Mutations in a minibinder against a Chengkuizengella dehydratase

The target was 3-hydroxymyristoyl/3-hydroxydecanoyl-(acyl carrier protein) dehydratase from Chengkuizengella.

Target sequence: MLPQKWPFRFIDHITAYKQREYIRGTYYISQTTSIIKDQIQTFPASFITEGLAQLAVIFITLETKPLEENEVPLLGSIKMESFQDLPWHLEKVKYEISPIKIFDSQAVLYGVASVENKVICKGELSVAKSIR

Starting binder sequence: SRRRRIEYPGPLASSEPPTPEARKLLERLRAALKAKDDDAAMEAAEELLRRPDAGSSGSARQLKGLVVGPDGEPNESVPRREILAVGILYLLAQ

Co-folded model of the target and the binder:
């Protein structure tokens, strides 16, 4: 079960997970997010970055000890490159997160997003467990 | 390419209602969108996201951090339309 709720969830399915190697997911541009397409001409690249961040958080929660009651996962930093504008008619985004380095309470991860097998966004994300 | 650091957000599992001041900006954004006033909608969204008190979940605050800096100033390397897009999601979450 994904922790985010509409309208802030940018992953529809987790499609693969291999311990210490990767997690993969997909996101379909949905009718509910299409409400903003009447106002905005291209799909926001920041939403794809957020989807990668959401998947990165899931990956660290699977790769490390369970969160303590007073812990929350969060992003520490993001260094991402985007390669094209995203027209609203693109239907399926594929995400992959893989580890660069994982510690007990933080990780540096590599993220890639693609549409029709073309990379549209890639880069590094750091995620951490933090006290509320 | 874009590079940015995300500030520590509040609890991801909780949400808070907007303050009365932030709610006025949400209503201004809603009215501008209904009137198809692009400039007013953009201004309302930027003012809304400049504030720390617009209400939100941790996911909303994380997404906000991608388009504005820790002081609420727009990230100049981000198209202004993405700030509007995030503002619209804040409105839809109401």
């Amino acid at each position: 079960m994904l922790p985010q709720k509409w309208p802030f969830r940018f992953i529809d399915h987790i499609t693969a997970y291999k311990q210490r190697e990767y997690i993969r997911g997909t996101y379909y541009i949905s009718q509910t997010t299409s409400i903003i397409k009447d106002q905005i001409q291209t799909f926001p690249a920041s939403f794809i970055t957020e989807g990668l961040a959401q998947l990165a958080v899931i990956f660290i929660t699977l790769e490390t000890k369970p969160l303590e009651e007073n812990e929350v996962p969060l992003l520490g930093s993001i260094k991402m490159e985007s390669f094209q504008d995203l027209p609203w008619h693109l239907e399926k985004v594929k995400y992959e997160i893989s580890p660069i380095k994982i510690f007990d309470s933080q990780a540096v991860l590599y993220g890639v997003a693609s549409v029709e097998n073309k990379v549209i966004c890639k880069g590094e994300l750091s995620v951490a467990k933090s006290i509320r | 390419s874009r590079r940015r650091r995300i500030e520590y957000p509040g609890p991801l599992a909780s949400s808070e209602p907007p303050t009365p001041e932030a709610r006025k900006l949400l209503e201004r954004l809603r009215a501008a969108l209904k009137a198809k006033d692009d400039d007013a909608a953009m201004e309302a969204a930027e003012e809304l996201l400049r504030r720390p008190d617009a209400g939100s979940s941790g996911s909303a605050r994380q997404l906000k951090g991608l388009v504005v800096g820790p002081d609420g100033e727009p990230n100049e390397s981000v198209p202004r339309r993405e700030i509007l897009a995030v503002g619209i999601l804040y409105l839809l979450a109401q």

All structures and binding outcomes described here were predicted by computation, not measured.

The first design changed glutamate 82 to tyrosine in the binder's fourth helix, and predicted binding was greatly reduced. The glutamate had hydrogen-bonded to the target's Ser46 side chain and the backbone of Ala45 and Ser46. The mutant could not be placed reliably, probably because a bulky ring cannot replace a carboxylate at this polar site.

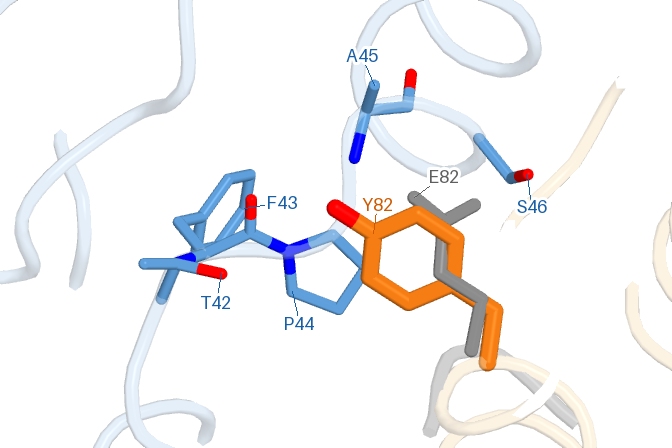
Glutamate 82 to tyrosine, overlaid on the earlier pose, with the old side chain gray, the new one orange and target residues including Pro44, Ala45 and Ser46 blue. The close-ups each come from a single predicted structure, whose polar contacts are dashed; the description keeps to bonds found in a majority of the models.

The next design combined leucine 33 to glutamate, leucine 66 to glutamate, leucine 89 to methionine and tyrosine 90 to phenylalanine. It was a far poorer predicted binder than the start and had no dependable pose. Binder Leu66 had rested against target Glu50, so charge repulsion may have contributed, though no mutation was isolated.

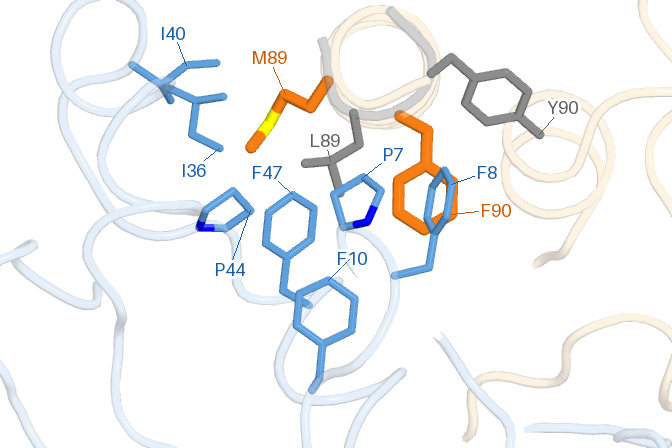
Leucine 89 to methionine and tyrosine 90 to phenylalanine, overlaid on the earlier pose near target Pro7, Phe8 and Phe47.

Changing proline 9 to asparagine in the binder's second strand improved predicted binding, and the mutation was carried forward. The proline had made no lasting contact, and the asparagine only grazed target Gly76. The binder shifted, however, and its Tyr8 replaced its Ile6 against target Leu75. Proline restricts the backbone and lacks an amide hydrogen, so its removal may have helped the strand settle alongside the target's.

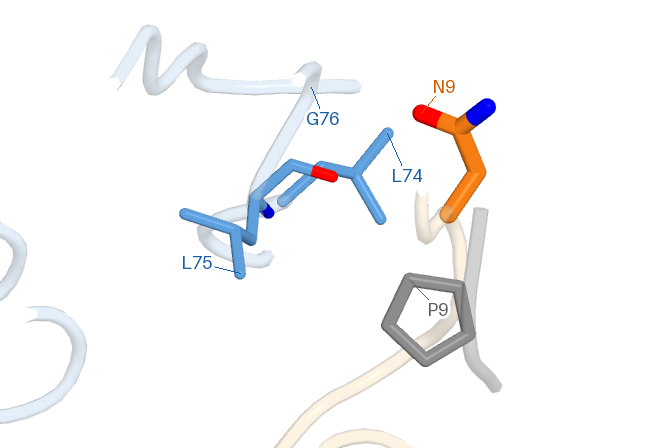
Proline 9 to asparagine beside target Leu74, Leu75 and Gly76, with the old binder overlaid on the new pose.

With leucine 63 to phenylalanine, arginine 81 to glutamate and glutamate 82 to aspartate added, the design was predicted to bind worse. In a shifted pose, binder Phe63 gained target Glu50 but lost target Phe8. Binder position 81 gave up its hydrogen bond to the target's Gln39 backbone, while Asp82 kept the bonds to target Ser46. The cost could not be assigned to one mutation.

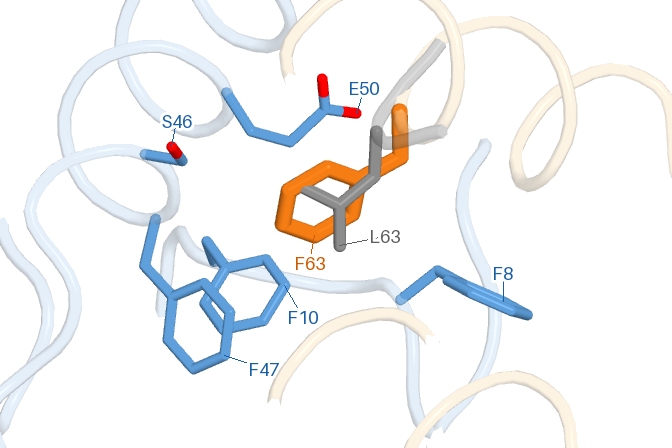
Leucine 63 to phenylalanine among target Phe8, Phe10, Phe47 and Glu50.

Alanine 85 to glutamate, isoleucine 88 to tryptophan and leucine 89 to tryptophan together reduced predicted binding sharply, leaving no trustworthy pose. The original residues, all on the fourth helix, had touched target Ile36, and binder Leu89 also reached target Pro7, Phe8 and Phe47. A charge and two large rings probably fitted this hydrophobic patch poorly.

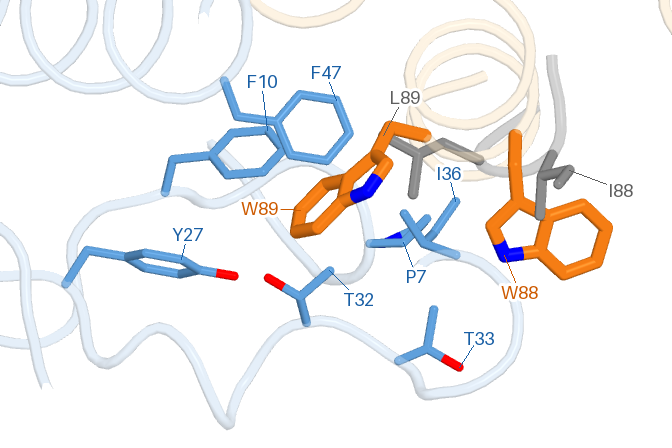
Leucine 89 and isoleucine 88 to tryptophan, overlaid on the earlier pose near target Pro7, Ile36 and Phe47.

Another design carried glutamate 7 to glutamine, arginine 81 to alanine, alanine 85 to glutamate and alanine 93 to glutamate. It was predicted to bind far worse than the best design so far, and its placement was uncertain. Binder Ala85 had faced target Ile36, and Ala93 had faced target Pro7 and Phe8. Burying carboxylates against these nonpolar residues was a plausible cost.

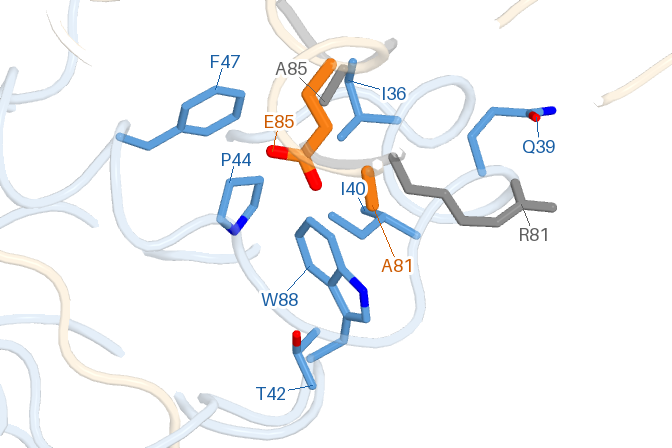
Alanine 85 to glutamate and arginine 81 to alanine, overlaid on the earlier pose near target Ile36, Gln39 and Ile40.

Alanine 60 to tryptophan, leucine 89 to threonine and leucine 92 to asparagine gave a much poorer predicted binder. Binder Trp60 only brushed target Phe8. Thr89 kept target Phe8 but lost Pro7, Ile36 and Phe47, and binder Asn92 left target Trp6. The polar replacements appeared unable to cover the surface the leucines had covered.

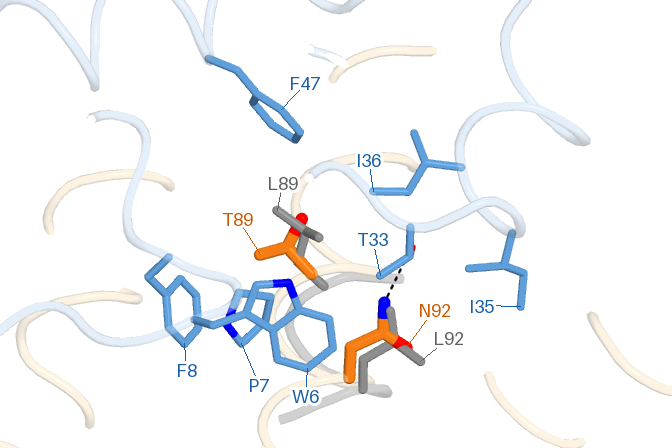
Leucine 89 to threonine and leucine 92 to asparagine near target Trp6, Pro7, Phe8 and Phe47.

When alanine 60 to lysine, isoleucine 88 to aspartate and glutamine 94 to aspartate were combined, predicted binding was greatly reduced. No reliable complex emerged. Binder Ala60 had lain against target Phe8, and Ile88 against target Ile35, Ile36 and Gln39, so charges were probably unwelcome on these largely nonpolar surfaces.

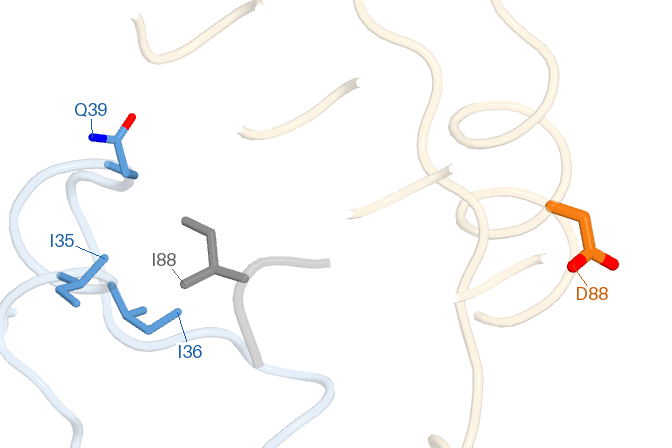
Isoleucine 88 to aspartate, overlaid on the earlier pose beside target Ile35, Ile36 and Gln39.

Leucine 92 to alanine, alone near the end of the fourth helix, reduced predicted binding. The alanine still met target Trp6, while contacts elsewhere were both gained and lost. A methyl group may cover less of the ring, but the contacts gave no clear explanation.

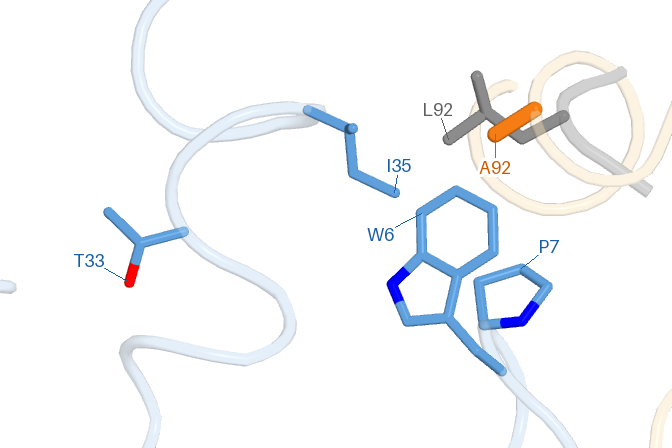
Leucine 92 to alanine near target Trp6, Pro7 and Ile35.

Arginine 3 to lysine, leucine 33 to arginine and tyrosine 90 to phenylalanine left predicted binding essentially unchanged and were not kept. Binder Lys3 preserved the salt bridge to target Glu81, and Phe90 stayed against target Phe8, suggesting that the tyrosine hydroxyl was dispensable. Binder Arg33 added hydrogen bonds to target Gln39 and the Ile35 backbone without a net benefit.

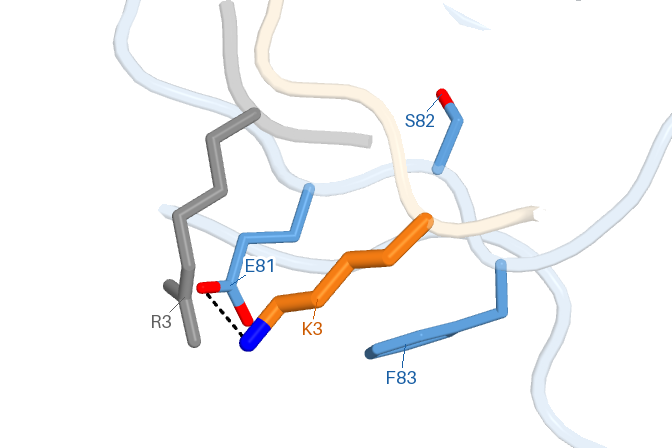
Arginine 3 to lysine near target Glu81, Ser82 and Phe83, with the old binder overlaid on the new pose.

With glutamine 62 to serine in the third helix, the design was predicted to bind about as well as the best design so far, which stayed in place. Serine kept the hydrogen bond to target Glu50 but no longer reached Leu75. Binder Gly10 and Leu12 gained backbone hydrogen bonds to target Leu75 and Pro73, perhaps offsetting the lost packing.

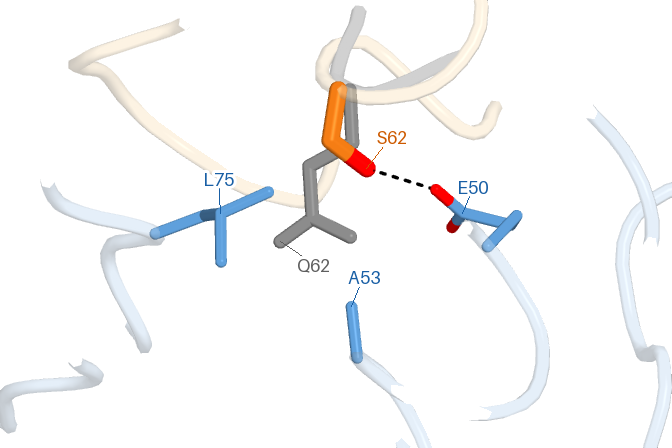
Glutamine 62 to serine beside target Glu50, Ala53 and Leu75.

Arginine 2 to tyrosine, isoleucine 6 to arginine and aspartate 38 to leucine made a poorer predicted binder. Arg2, on the binder's first strand, had formed a salt bridge with target Asp85. That pairing disappeared, and the new side chains made only glancing contacts that probably offered little in return.

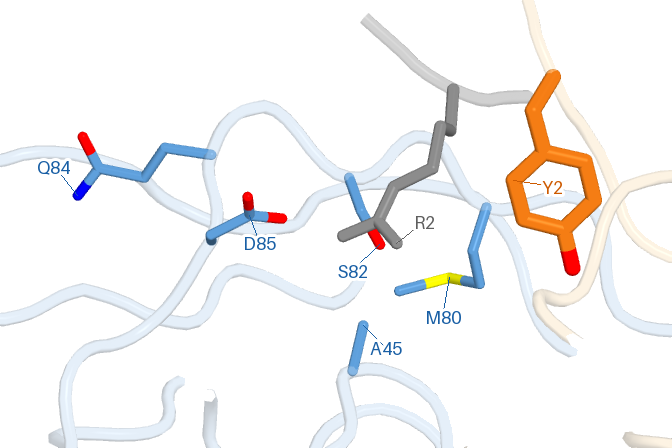
Arginine 2 to tyrosine near target Met80, Ser82 and Asp85.

The following design joined asparagine 9 to proline, arginine 61 to glycine, glutamine 62 to leucine and valine 86 to isoleucine. Predicted binding was reduced. Binder Leu62 still touched target Glu50 and Leu75 but could not supply the hydrogen bond to Glu50. The proline undid an earlier gain, and glycine may have loosened the third helix, so several causes were possible.

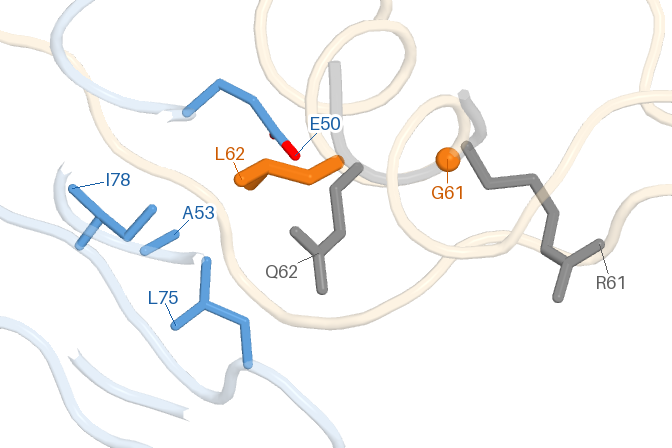
Glutamine 62 to leucine and arginine 61 to glycine near target Glu50, Leu75 and Ile78.

A design with glutamate 7 to arginine, aspartate 38 to leucine and leucine 66 to isoleucine was predicted to bind worse. Binder Leu38 gained packing against target Ile35, Ile36 and Gln39, but the pose moved. Binder position 66 lost target Thr49 and Glu50, and binder Gln62 lost its hydrogen bond to Glu50. Disengaging the third helix seemed to outweigh the new contacts.

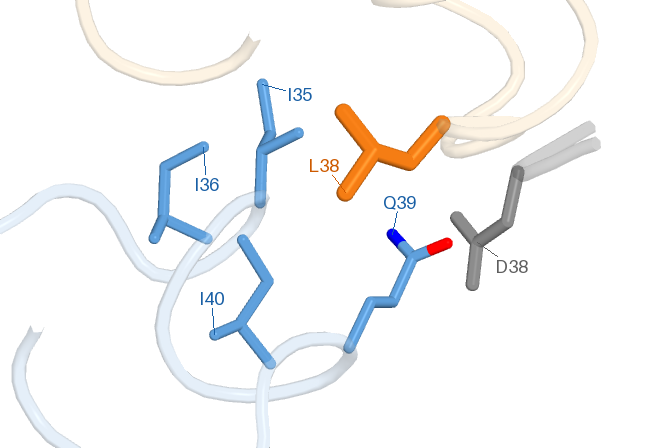
Aspartate 38 to leucine near target Ile35, Ile36 and Gln39, with the old binder overlaid on the new pose.

Next came arginine 2 to glycine, leucine 33 to tyrosine, valine 86 to leucine and leucine 89 to arginine. This was a far poorer predicted binder, with no credible placement on the target. Likely contributors were a charge at binder position 89, among target Phe8, Phe10 and Phe47, and removal of the arginine that had paired with target Asp85.

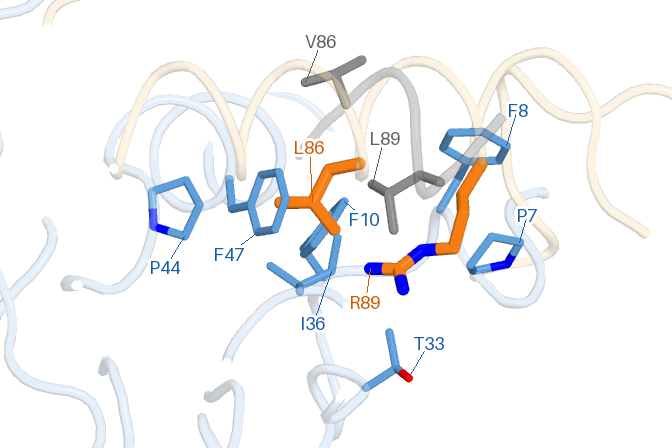
Leucine 89 to arginine and valine 86 to leucine, overlaid on the earlier pose near target Phe8, Phe10 and Phe47.

Glutamine 62 to serine, glutamate 73 to arginine, arginine 81 to glutamate and leucine 92 to alanine together improved predicted binding, giving a new best design so far. Binder Ser62 hydrogen-bonded to target Gln4 as well as Glu50. Binder Glu81 stayed against target Ile40 and bonded to the backbone of Gln41, where the arginine had used Gln39. Binder Ala92 still met target Trp6, and Arg73 made no steady contact. Alone, the serine had been neutral and the alanine harmful, so the gain presumably came from the other mutations or from the combination.

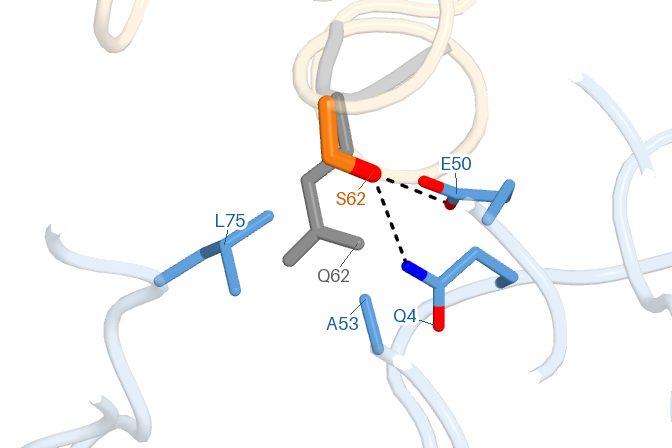
Glutamine 62 to serine with target Gln4, Glu50, Ala53 and Leu75.

On that background, alanine 22 to serine, lysine 64 to arginine and glycine 87 to alanine produced a better predicted binder, and all were kept. None of these helical positions held a steady target contact before or after. The binder's N-terminal contacts rearranged, bringing Ser1 against target Glu81 and Phe83. Alanine may have steadied the fourth helix, but the contacts did not explain the gain.

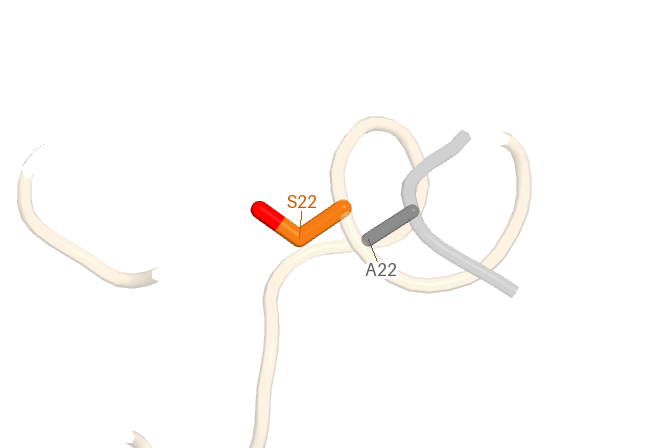
Alanine 22 to serine, with no target residue close enough to be drawn.

Changing proline 11 to methionine in the second strand greatly reduced predicted binding. The proline had sat against target Leu74, which the methionine scarcely reached. Backbone pairing along the first strand also changed, with binder Arg2 moving from target Ser82 to Gln84. The rigid ring may have both supplied packing and kept the strands aligned.

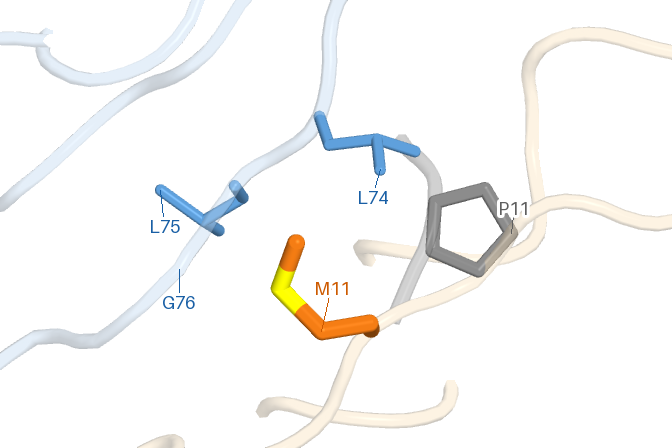
Proline 11 to methionine beside target Leu74, Leu75 and Gly76, with the old binder overlaid on the new pose.

After arginine 3 to tyrosine, leucine 84 to tyrosine and leucine 89 to tyrosine, predicted binding was about unchanged, and the mutations were not retained. Binder Tyr3 traded the salt bridge to target Glu81 for packing along Lys79, Met80 and Glu81, while binder position 84 moved from target Ile40 to Gln39. Binder Tyr89 kept the leucine's partners and added target Ile35 and a hydrogen bond to Thr32, suggesting that this site could accommodate an aromatic ring.

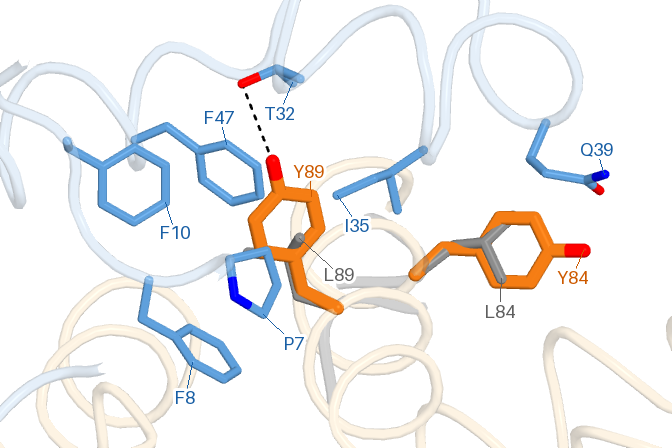
Leucine 89 and leucine 84 to tyrosine near target Phe8, Thr32, Gln39 and Phe47.

The best design overall carried proline 9 to asparagine, alanine 22 to serine, glutamine 62 to serine, lysine 64 to arginine, glutamate 73 to arginine, arginine 81 to glutamate, glycine 87 to alanine and leucine 92 to alanine. It was predicted to bind far better than the start, with a confidently modelled interface.

Final binder sequence: SRRRRIEYNGPLASSEPPTPESRKLLERLRAALKAKDDDAAMEAAEELLRRPDAGSSGSARSLRGLVVGPDGRPNESVPREEILAVAILYLAAQ

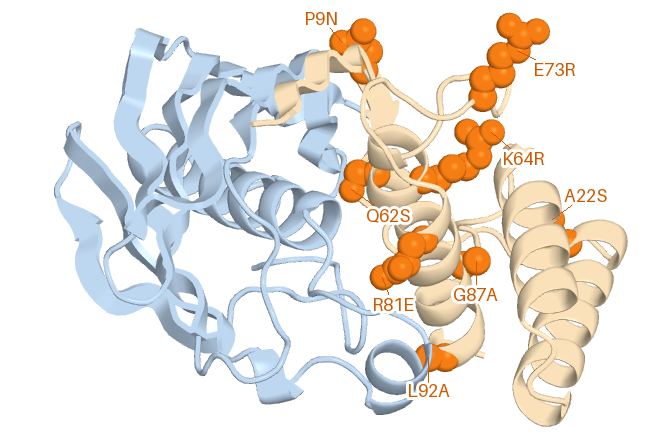
The whole final complex, with the target pale blue, the binder pale orange and side chains that differ from the start as orange spheres.

The predictions favored a binder whose N-terminal strands paired backbone to backbone with the target from Pro73 to Ser82. Along this stretch of the binder, they preferred asparagine over proline at 9 but proline over methionine at 11. Polar anchoring came from a carboxylate at binder position 82, facing target Ser46, and a hydrogen-bonding serine or glutamine at 62, facing target Glu50.

They also favored nonpolar cover for the target's Pro7, Phe8, Phe10, Ile36 and Phe47. The binder supplied this with alanine at 60, 85 and 93, leucine at 63, isoleucine at 88, leucine or possibly tyrosine at 89, and an aromatic ring at 90, with its Leu66 alongside against target Thr49 and Glu50. Charged or small polar residues at these positions looked best avoided, although that evidence came from combined mutations. The clearest single mutations to avoid were glutamate 82 to tyrosine and proline 11 to methionine.